Mutating a Nanobody Against an Acyl-CoA Thioesterase

Target, an acyl-CoA thioesterase from Acidobacteriota (possibly a single domain of it): MHGYPLVVPIQVRWRDLDPLDHVNNAVFVTYLEYARIRAWQRFLEYSRGSDVPFVVARIAIDYRRPIRLTDEVKVGVRTARVGRRSFTYEYRIEASGELAAEAESVQVLVDHAGGRTVEVPPEMRRALEEMRGDQD

Starting nanobody, numbered sequentially along the chain rather than by an antibody scheme: DVQLVESGGGVVQPGGSLRLSCVASGYSLSSLTNGWYRQAPGKEREKVAHILPNGEGFYADSAKGRFTISRDESKNTVYLQMNSLRPEDTAAYYCRALDGGRYKSYWGQGTLVTVSS

Here is the predicted structure of the unmutated complex.
């Protein structure tokens, strides 16, 4: 998957399907979530939810093609933007080599103890910038 | 409170092996991410590998296939096994602990690795 520094395989399960034998649109969000967790582990070095210093504030998905049980599904993840207190991931979901969906998610940094937003730390900013891929 | 002490550095010929050790105190290895970083003279510090609290390891491209990060929870010690060493691996190697909740790093004093003929 060109332009994406992280590509995560997804196992489509029978229970993911709607009555039309396509992956339910809401399930796409769970594919994004899994890919996002792998990005955090690989680049931000997190493994525990209690250690994650941010919340997902927004997800947007453009559905391009249905996904079927027999499809080979992969999710590409890259950093689109790094703001002062937030960062945006971009996603590409491919089903058997074809574009199935494009998505974005916005993560906002928070101090869980204080319940307020905080700035992206310099080390984290550097790690996020390493994930931009080929989007120039 | 959090302290990291590296050891195992030294001088080795190209193609040789070394195992670095990092003894941690002030926390359990199951609670923070640990990693190995290195810095050659005149260069910026770079990641070599990290190991998550669940034990899964991740590697920089320069280390993949040659280096292995591991840990022994009973000794609260993180290891870096370095095989097939090259002159470009010459650097000071630093152990890091990451407190993910505050995104705060703790560093050891470093151990020197020299790979030369």
């Amino acid at each position: 998957m060109h332009g994406y520094p992280l590509v995560v395989p997804i196992q489509v399960r029978w229970r993911d399907l709607d009555p039309l034998d396509h992956v339910n649109n809401a399930v796409f969000v769970t594919y994004l979530e899994y890919a996002r967790i792998r990005a955090w582990q690989r680049f931000l070095e997190y493994s525990r939810g209690s250690d994650v210093p941010f919340v997902v504030a927004r997800i947007a998905i453009d559905y391009r093609r249905p996904i079927r049980l027999t499809d080979e599904v992969k999710v590409g993840v890259r950093t689109a933007r790094v703001g002062r207190r937030s960062f945006t991931y971009e996603y590409r979901i491919e089903a058997s080599g074809e574009l199935a969906a494009e998505a974005e998610s916005v993560q906002v940094l928070v101090d869980h103890a204080g319940g307020r937003t905080v700035e992206v730390p310099p080390e984290m900013r550097r790690a996020l910038e390493e994930m931009r891929g080929d989007q120039d | 409170d959090v302290q990291l002490v590296e050891s195992g550095g030294g001088v080795v010929q190209p193609g040789g092996s070394l195992r670095l050790s990092c003894v941690a105190s002030g926390y359990s290895l199951s609670s923070l991410t640990n990693g190995w970083y290195r810095q050659a003279p005149g260069k910026e510090r770079e990641k070599v590998a990290h190991i998550l609290p669940n034990g899964e390891g991740f590697y920089a491209d320069s280390a993949k296939g040659r280096f292995t990060i591991s840990r022994d929870e009973s000794k609260n010690t993180v290891y870096l096994q370095m095989n097939s060493l090259r002159p470009e691996d010459t650097a000071a190697y630093y152990c890091r602990a990451l407190d993910g909740g505050r995104y705060k790093s703790y560093w050891g004093q470093g151990t020197l690795v020299t790979v030369s003929s």

All structures and binding outcomes here were computed, so each is a prediction rather than a measurement.

Variant 1. With the CDR2 mutations His50 to Trp, Leu52 to Asn, Phe58 to Gln and Tyr59 to Trp, the nanobody's predicted grip on the target was far looser than before. His50 had hydrogen-bonded to the backbone of target Gln41 and, with Leu52 and Phe58, covered target Gln41, Arg42 and Glu45. Tyr59 had only grazed that patch. The variant had no reliable modelled pose, and the starting design remained the incumbent.

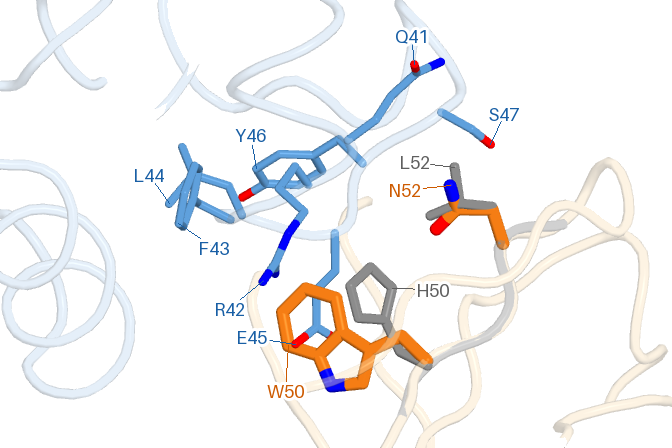
His50 to Trp and Leu52 to Asn are overlaid on the earlier pose near target Gln41, Arg42 and Glu45, with old side chains gray, new ones orange and target residues blue. The close-ups each come from a single predicted structure, whose polar contacts are dashed; the description keeps to bonds found in a majority of the models.

Variant 2. For Leu52 to Tyr, Arg96 to Asn and Tyr103 to Phe, the predicted strength of binding shrank sharply. In CDR3, Arg96 had formed salt bridges with target Glu45 and Glu123, which neutral asparagine cannot do. Tyr103 had rested against target Tyr46, Pro121, Glu123 and Met124. Lost charge pairing was a plausible cause, though no dependable pose emerged and the mutations could not be judged separately.

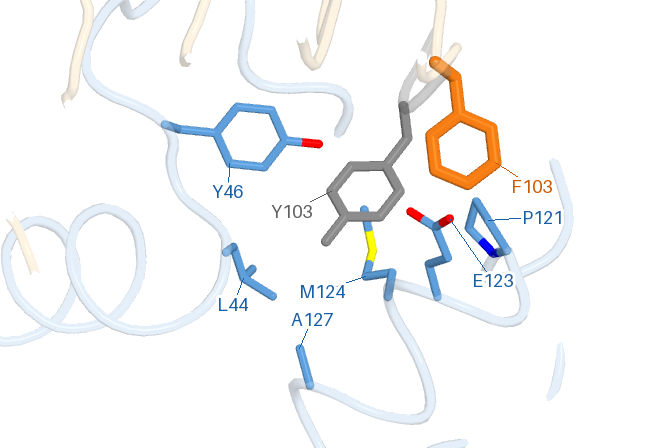
Tyr103 to Phe is overlaid on the earlier pose among target Tyr46, Pro121, Glu123 and Met124.

Variant 3. With Thr33 to Ser, Arg96 to Tyr and Gly100 to Leu, the binder was predicted to grip the target much worse. Thr33 in CDR1 had hydrogen-bonded to the backbone of target Glu45, and the backbone of Gly100 in CDR3 had bonded to target Tyr46. Serine and leucine could in principle keep such bonds, whereas tyrosine could not replace the charge of Arg96. The variant's placement was too uncertain to confirm this reading.

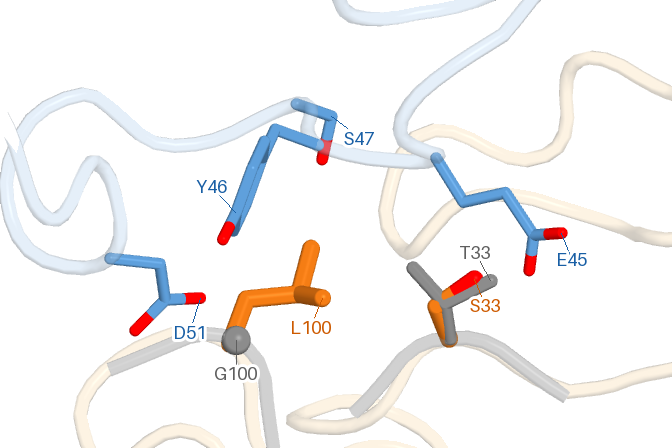
Gly100 to Leu and Thr33 to Ser are overlaid on the earlier pose near target Glu45 and Tyr46.

Variant 4. After Leu52 to Phe alone, the modelled binder held the target far more loosely than the incumbent did. Leu52 had packed against target Gln41 and Glu45, and its replacement left no credible pose. Since both side chains are hydrophobic, the result suggested that shape mattered here, with a broad, rigid ring fitting less well than branched leucine.

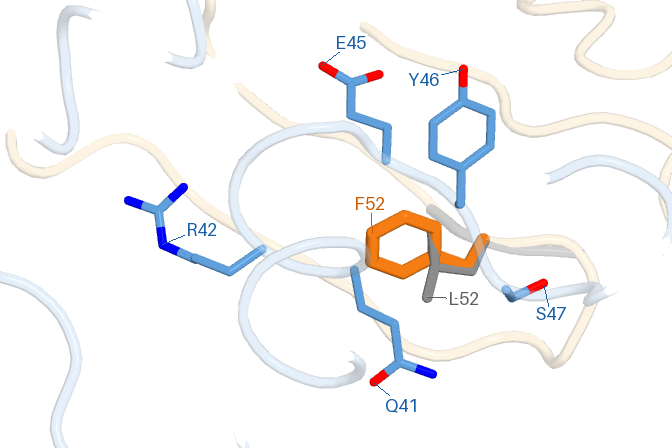
Leu52 to Phe is overlaid on the earlier pose beside target Gln41 and Glu45.

Variant 5. When Thr33 to Lys, His50 to Lys, Leu52 to Gln and Gly100 to Leu were introduced, predicted binding weakened greatly. The original residues at 33, 50 and 52 had all touched target Glu45. Lysines might seem suited to an acidic partner, but the binder's Lys47 and Arg96 already paired with it. Further positive charge may have crowded the site, although no trustworthy pose was available to show this.

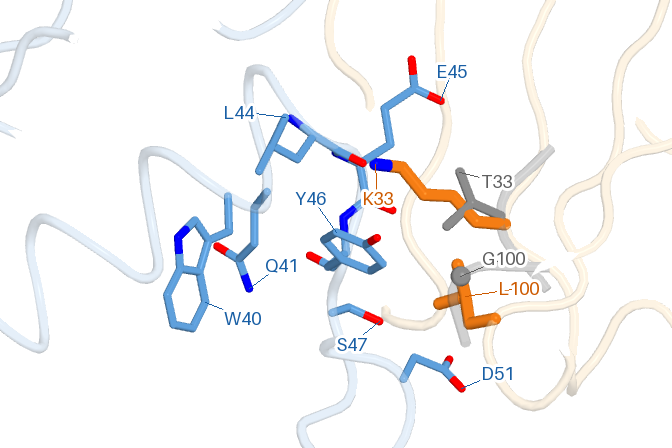
Gly100 to Leu and Thr33 to Lys are overlaid on the earlier pose near target Leu44, Glu45 and Tyr46.

Variant 6. The variant carrying His50 to Lys, Leu52 to Gln, Pro53 to Trp and Gly101 to Arg had a far looser predicted grip. Pro53 had lain against target Ser47, while Gly101 had hardly reached the target. Replacing the ring at 50, the hydrophobe at 52 and the rigid proline together probably disturbed the fit of CDR2, but the model could not place the binder with confidence.

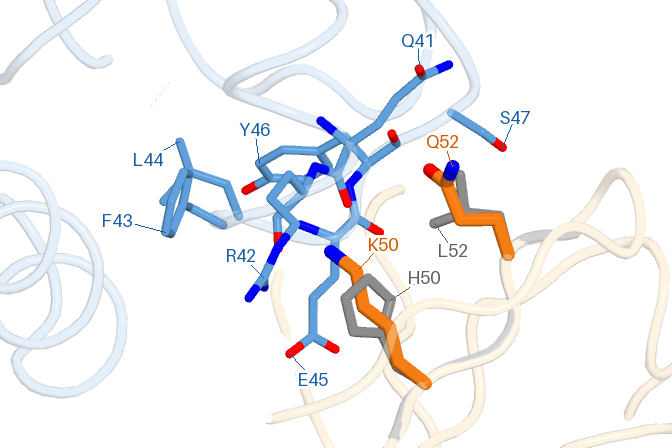
His50 to Lys and Leu52 to Gln are overlaid on the earlier pose near target Gln41, Arg42 and Glu45.

Variant 7. For Leu52 to His, the computed strength of binding fell. Histidine kept the packing on target Gln41 and Glu45, reached target Ser47 and added a hydrogen bond to the Gln41 backbone. Elsewhere, however, the binder's Ser105 lost its hydrogen bond to target Glu123. The polar ring may have shifted the binder enough to trade a local gain for a distant loss. The starting design was still the incumbent.

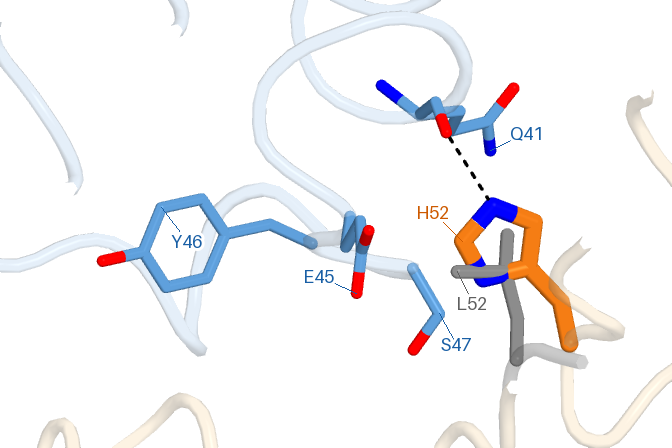
Leu52 to His is shown with target Gln41, Glu45, Tyr46 and Ser47.

Variant 8. With Pro53 to Thr, Phe58 to Ala and Arg96 to His, the binder gripped the target much worse in the prediction. Alanine removed the ring that had covered target Gln41 and Arg42. Histidine, shorter than arginine and mostly uncharged, was unlikely to sustain the salt bridges to target Glu45 and Glu123. Either loss, or that of the proline, could have contributed, and no reliable pose was found.

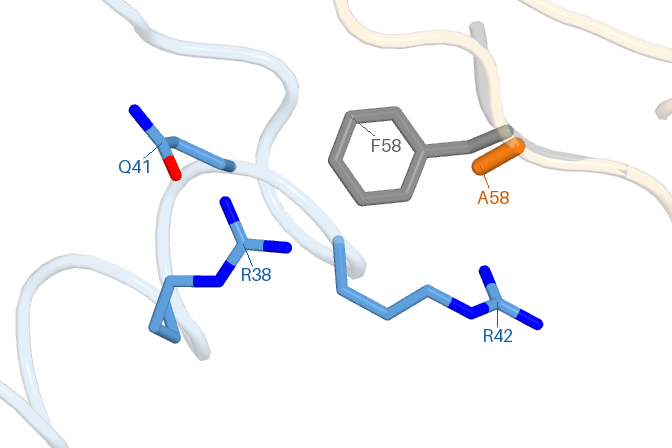
Phe58 to Ala is overlaid on the earlier pose beside target Arg38, Gln41 and Arg42.

Variant 9. After Ser31 to Thr, Tyr59 to Arg and Tyr103 to Lys, the binder was expected to hold on far more loosely than the incumbent. Ser31 and Tyr59 had merely brushed target Arg48 and Arg42, respectively. Tyr103 had packed broadly on target Tyr46, Pro121, Glu123 and Met124, a largely nonpolar surface that lysine would cover poorly. That made it the likeliest cause, though the pose was unresolved and Arg59 might also have repelled target Arg42.

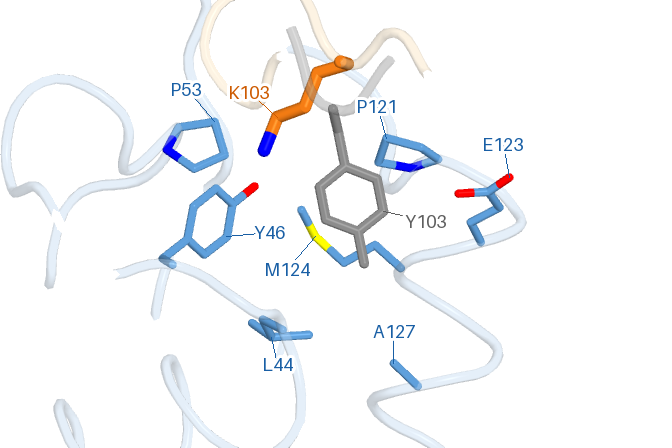
Tyr103 to Lys is overlaid on the earlier pose among target Tyr46, Pro121, Glu123 and Met124.

Variant 10. When Thr33 to Ala was introduced, predicted binding improved. Alanine gave up the hydrogen bond to the backbone of target Glu45 and touched that residue only lightly. The binder's framework Tyr37 also lost its bond to Glu45, while Leu52 gained packing on target Tyr46. These contacts did not readily explain the gain, although a smaller side chain may have let the surfaces settle together. This variant became the incumbent.

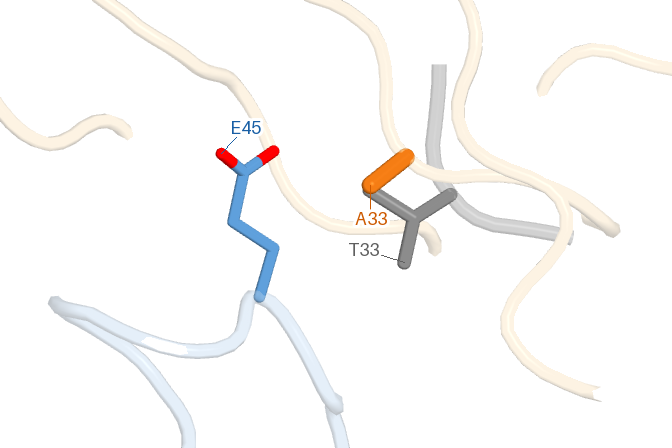
Thr33 to Ala is shown beside target Glu45.

Variant 11. With Asn54 to Asp, Tyr59 to Thr and Gly101 to Arg, the predicted grip was tighter than before. In CDR2, Asp54 kept asparagine's packing on target Ser47 and added a hydrogen bond to it through its own backbone. Neither Thr59 nor Arg101 made lasting contact, and the binder's Lys64 no longer lay near the like-charged target Arg42. The new bond and reduced repulsion may both have helped, but no mutation could be credited individually. All three were carried forward.

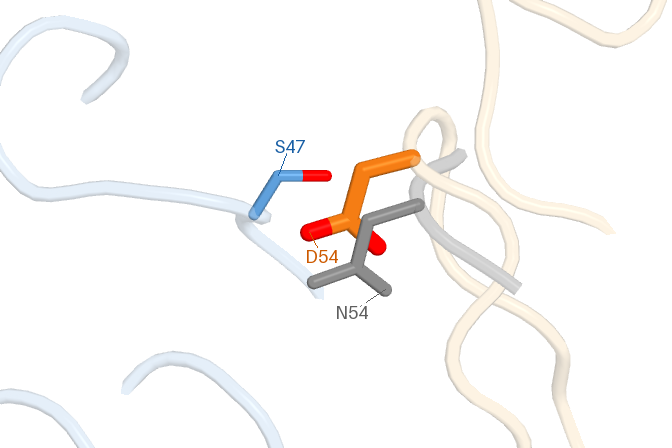
Asn54 to Asp is shown beside target Ser47.

Variant 12. For Leu98 to Phe in CDR3, the predicted strength of binding dropped steeply. Leucine had packed on target Glu45, whereas phenylalanine lay against target Tyr46. The binder's Tyr37 regained its bond to Glu45, Leu52 reached target Ser47, and Arg101 bonded to the backbone of target Ser50. However, Asp54 lost its hold on Ser47, and Gly100 lost its backbone bond to Tyr46. The larger ring apparently displaced this target loop from its favorable seating, and the mutation was discarded.

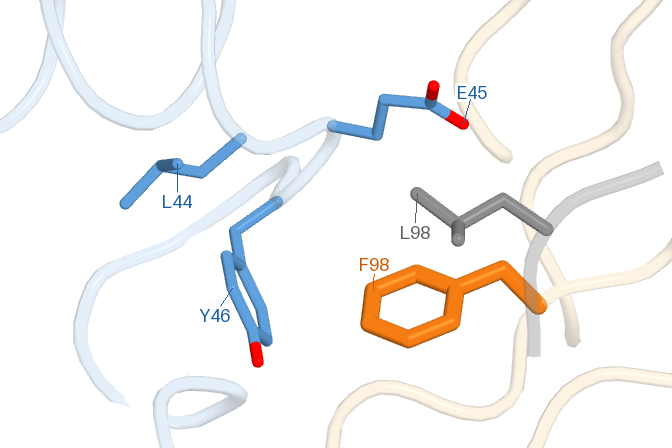
Leu98 to Phe is shown with target Leu44, Glu45 and Tyr46.

Variant 13. With His50 to Asn alone, the binder was predicted to grip the target far worse. Histidine had bonded to the backbone of target Gln41 while packing on target Arg42 and Glu45, and without it no convincing pose remained. Asparagine can also donate a hydrogen bond, so the ring's reach and flat surface probably mattered as well as its polarity.

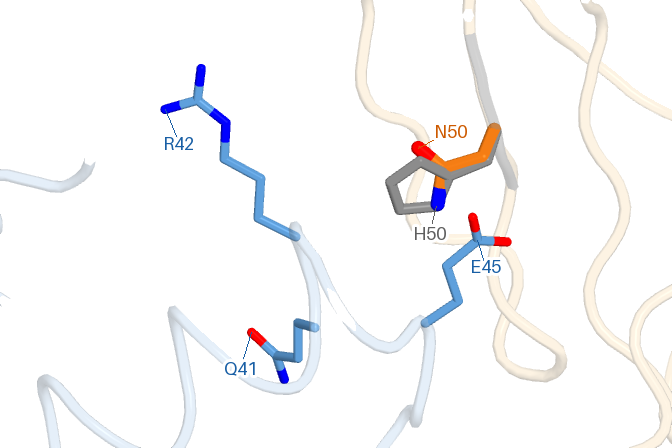
His50 to Asn is overlaid on the earlier pose among target Gln41, Arg42 and Glu45.

Variant 14. After Leu52 to Tyr, Asp54 to Asn, Arg101 to Gly and Ser105 to Tyr, the modelled hold was much looser than the incumbent's. Two mutations reversed parts of variant 11. The others put large rings at position 52, where phenylalanine had fared badly, and at 105 in CDR3, where serine had bonded to target Glu123 through both backbone and side chain. Crowding was plausible, but the pose was too uncertain to tell.

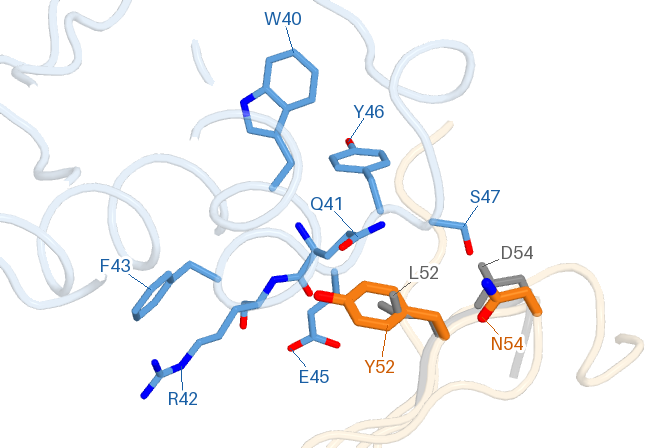
Leu52 to Tyr and Asp54 to Asn are overlaid on the earlier pose near target Gln41, Glu45, Tyr46 and Ser47.

Variant 15. When Ser28 to Thr, Leu29 to Val, Leu32 to Trp and Gly100 to Val were introduced, computed binding improved. The three CDR1 positions made no persistent target contact before or after. Val100 kept the backbone hydrogen bond to target Tyr46 and added packing against it, and the binder's Glu56 gained a bond to target Gln41. Valine's nonpolar surface offered the most direct explanation, though CDR1 could have contributed indirectly. This variant became the incumbent.

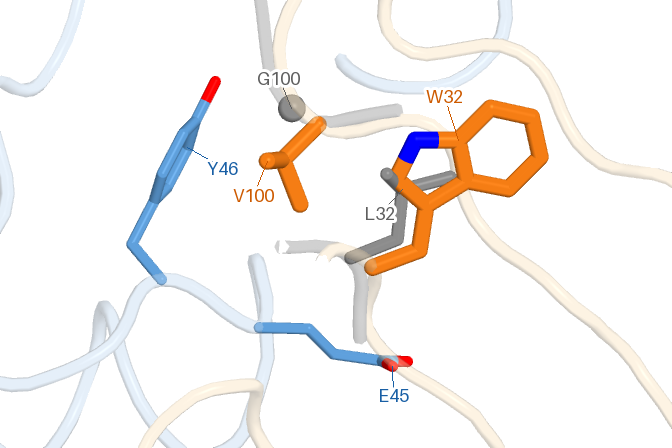
Gly100 to Val and Leu32 to Trp are shown with target Glu45 and Tyr46.

Variant 16. The variant with Ala33 to Glu, Arg96 to Leu and Tyr103 to Leu had a much looser predicted grip. Ala33 had packed on target Glu45 in the incumbent, so the mutations put a negative charge near that acid while removing its partner Arg96. Leucine at 103 also lacked the hydroxyl with which tyrosine could bond to the backbone of target Leu44. Any of these may have hurt, and no dependable pose emerged.

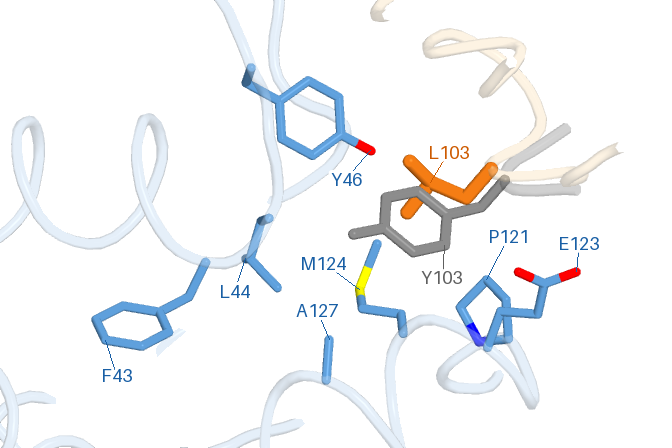
Tyr103 to Leu is overlaid on the earlier pose among target Leu44, Tyr46, Pro121, Glu123 and Met124.

Variant 17. For Leu52 to Tyr, Glu56 to Leu and Phe58 to Arg, the expected strength of binding shrank greatly. Glu56 in CDR2 had formed a salt bridge with target Arg38 and a hydrogen bond with target Gln41, neither possible for a leucine side chain. Arg58 put positive charge where phenylalanine had packed on target Arg42. Without a reliable pose, these effects could not be separated from that of the ring at 52.

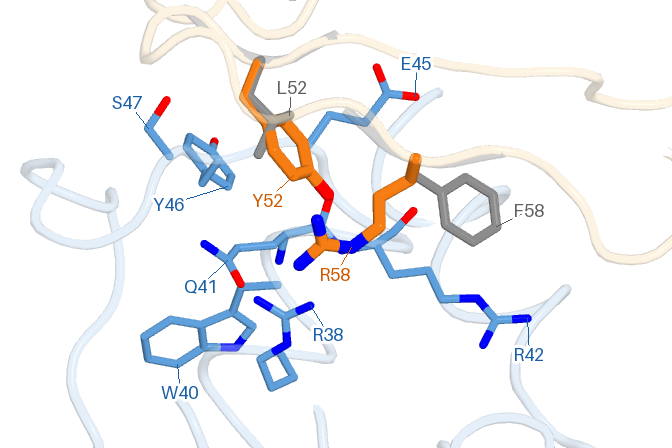
Leu52 to Tyr and Phe58 to Arg are overlaid on the earlier pose near target Arg38, Gln41, Arg42 and Glu45.

The best design was variant 15, which also carried the mutations of variants 10 and 11. It had a confidently modelled interface and was predicted to bind far better than the starting nanobody.

Final sequence: DVQLVESGGGVVQPGGSLRLSCVASGYTVSSWANGWYRQAPGKEREKVAHILPDGEGFTADSAKGRFTISRDESKNTVYLQMNSLRPEDTAAYYCRALDVRRYKSYWGQGTLVTVSS

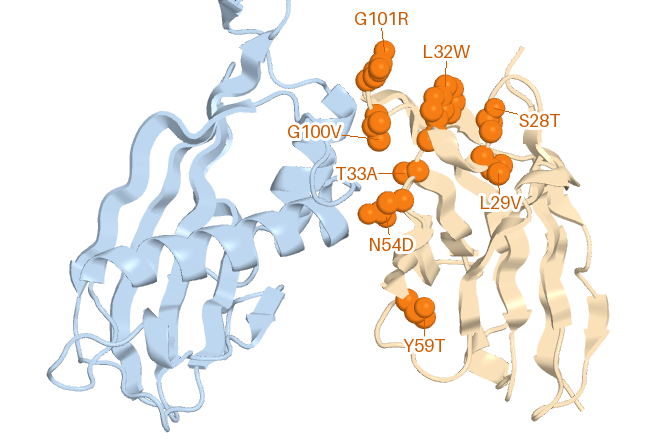
The whole final complex is shown with the target pale blue, the binder pale orange and the side chains that differ from the start as orange spheres.

The predictions favored a binder built around target Glu45. The binder's Lys47 and Arg96 supplied positive charge, with Arg96 also pairing with target Glu123, while Ala33, His50, Leu52 and Leu98 packed around the glutamate. Single mutations supported small alanine at 33, histidine at 50 and leucine at both 52 and 98.

Along the neighboring target helix, the favored design offered acidic Glu56 to Arg38 and Gln41, and aromatic Phe58 to Arg42. On the target loop, Val100 and Asp54 bonded through their backbones to Tyr46 and Ser47, with compact side chains packing alongside. Tyr103 spread its ring across target Leu44, Tyr46, Pro121, Glu123 and Met124, and small, polar Ser105 bonded to Glu123. Support for these choices came only from contacts and combined mutations.

The predictions most clearly disfavored rings at binder positions 52 and 98 and asparagine at 50. Every variant that replaced Arg96, Phe58 or Tyr103, or put a charge at 33, also fared badly, though always alongside other mutations. Overall, the models favored preserving the charge pairs and close fit around target Glu45 over adding bulk or hydrogen bonds there.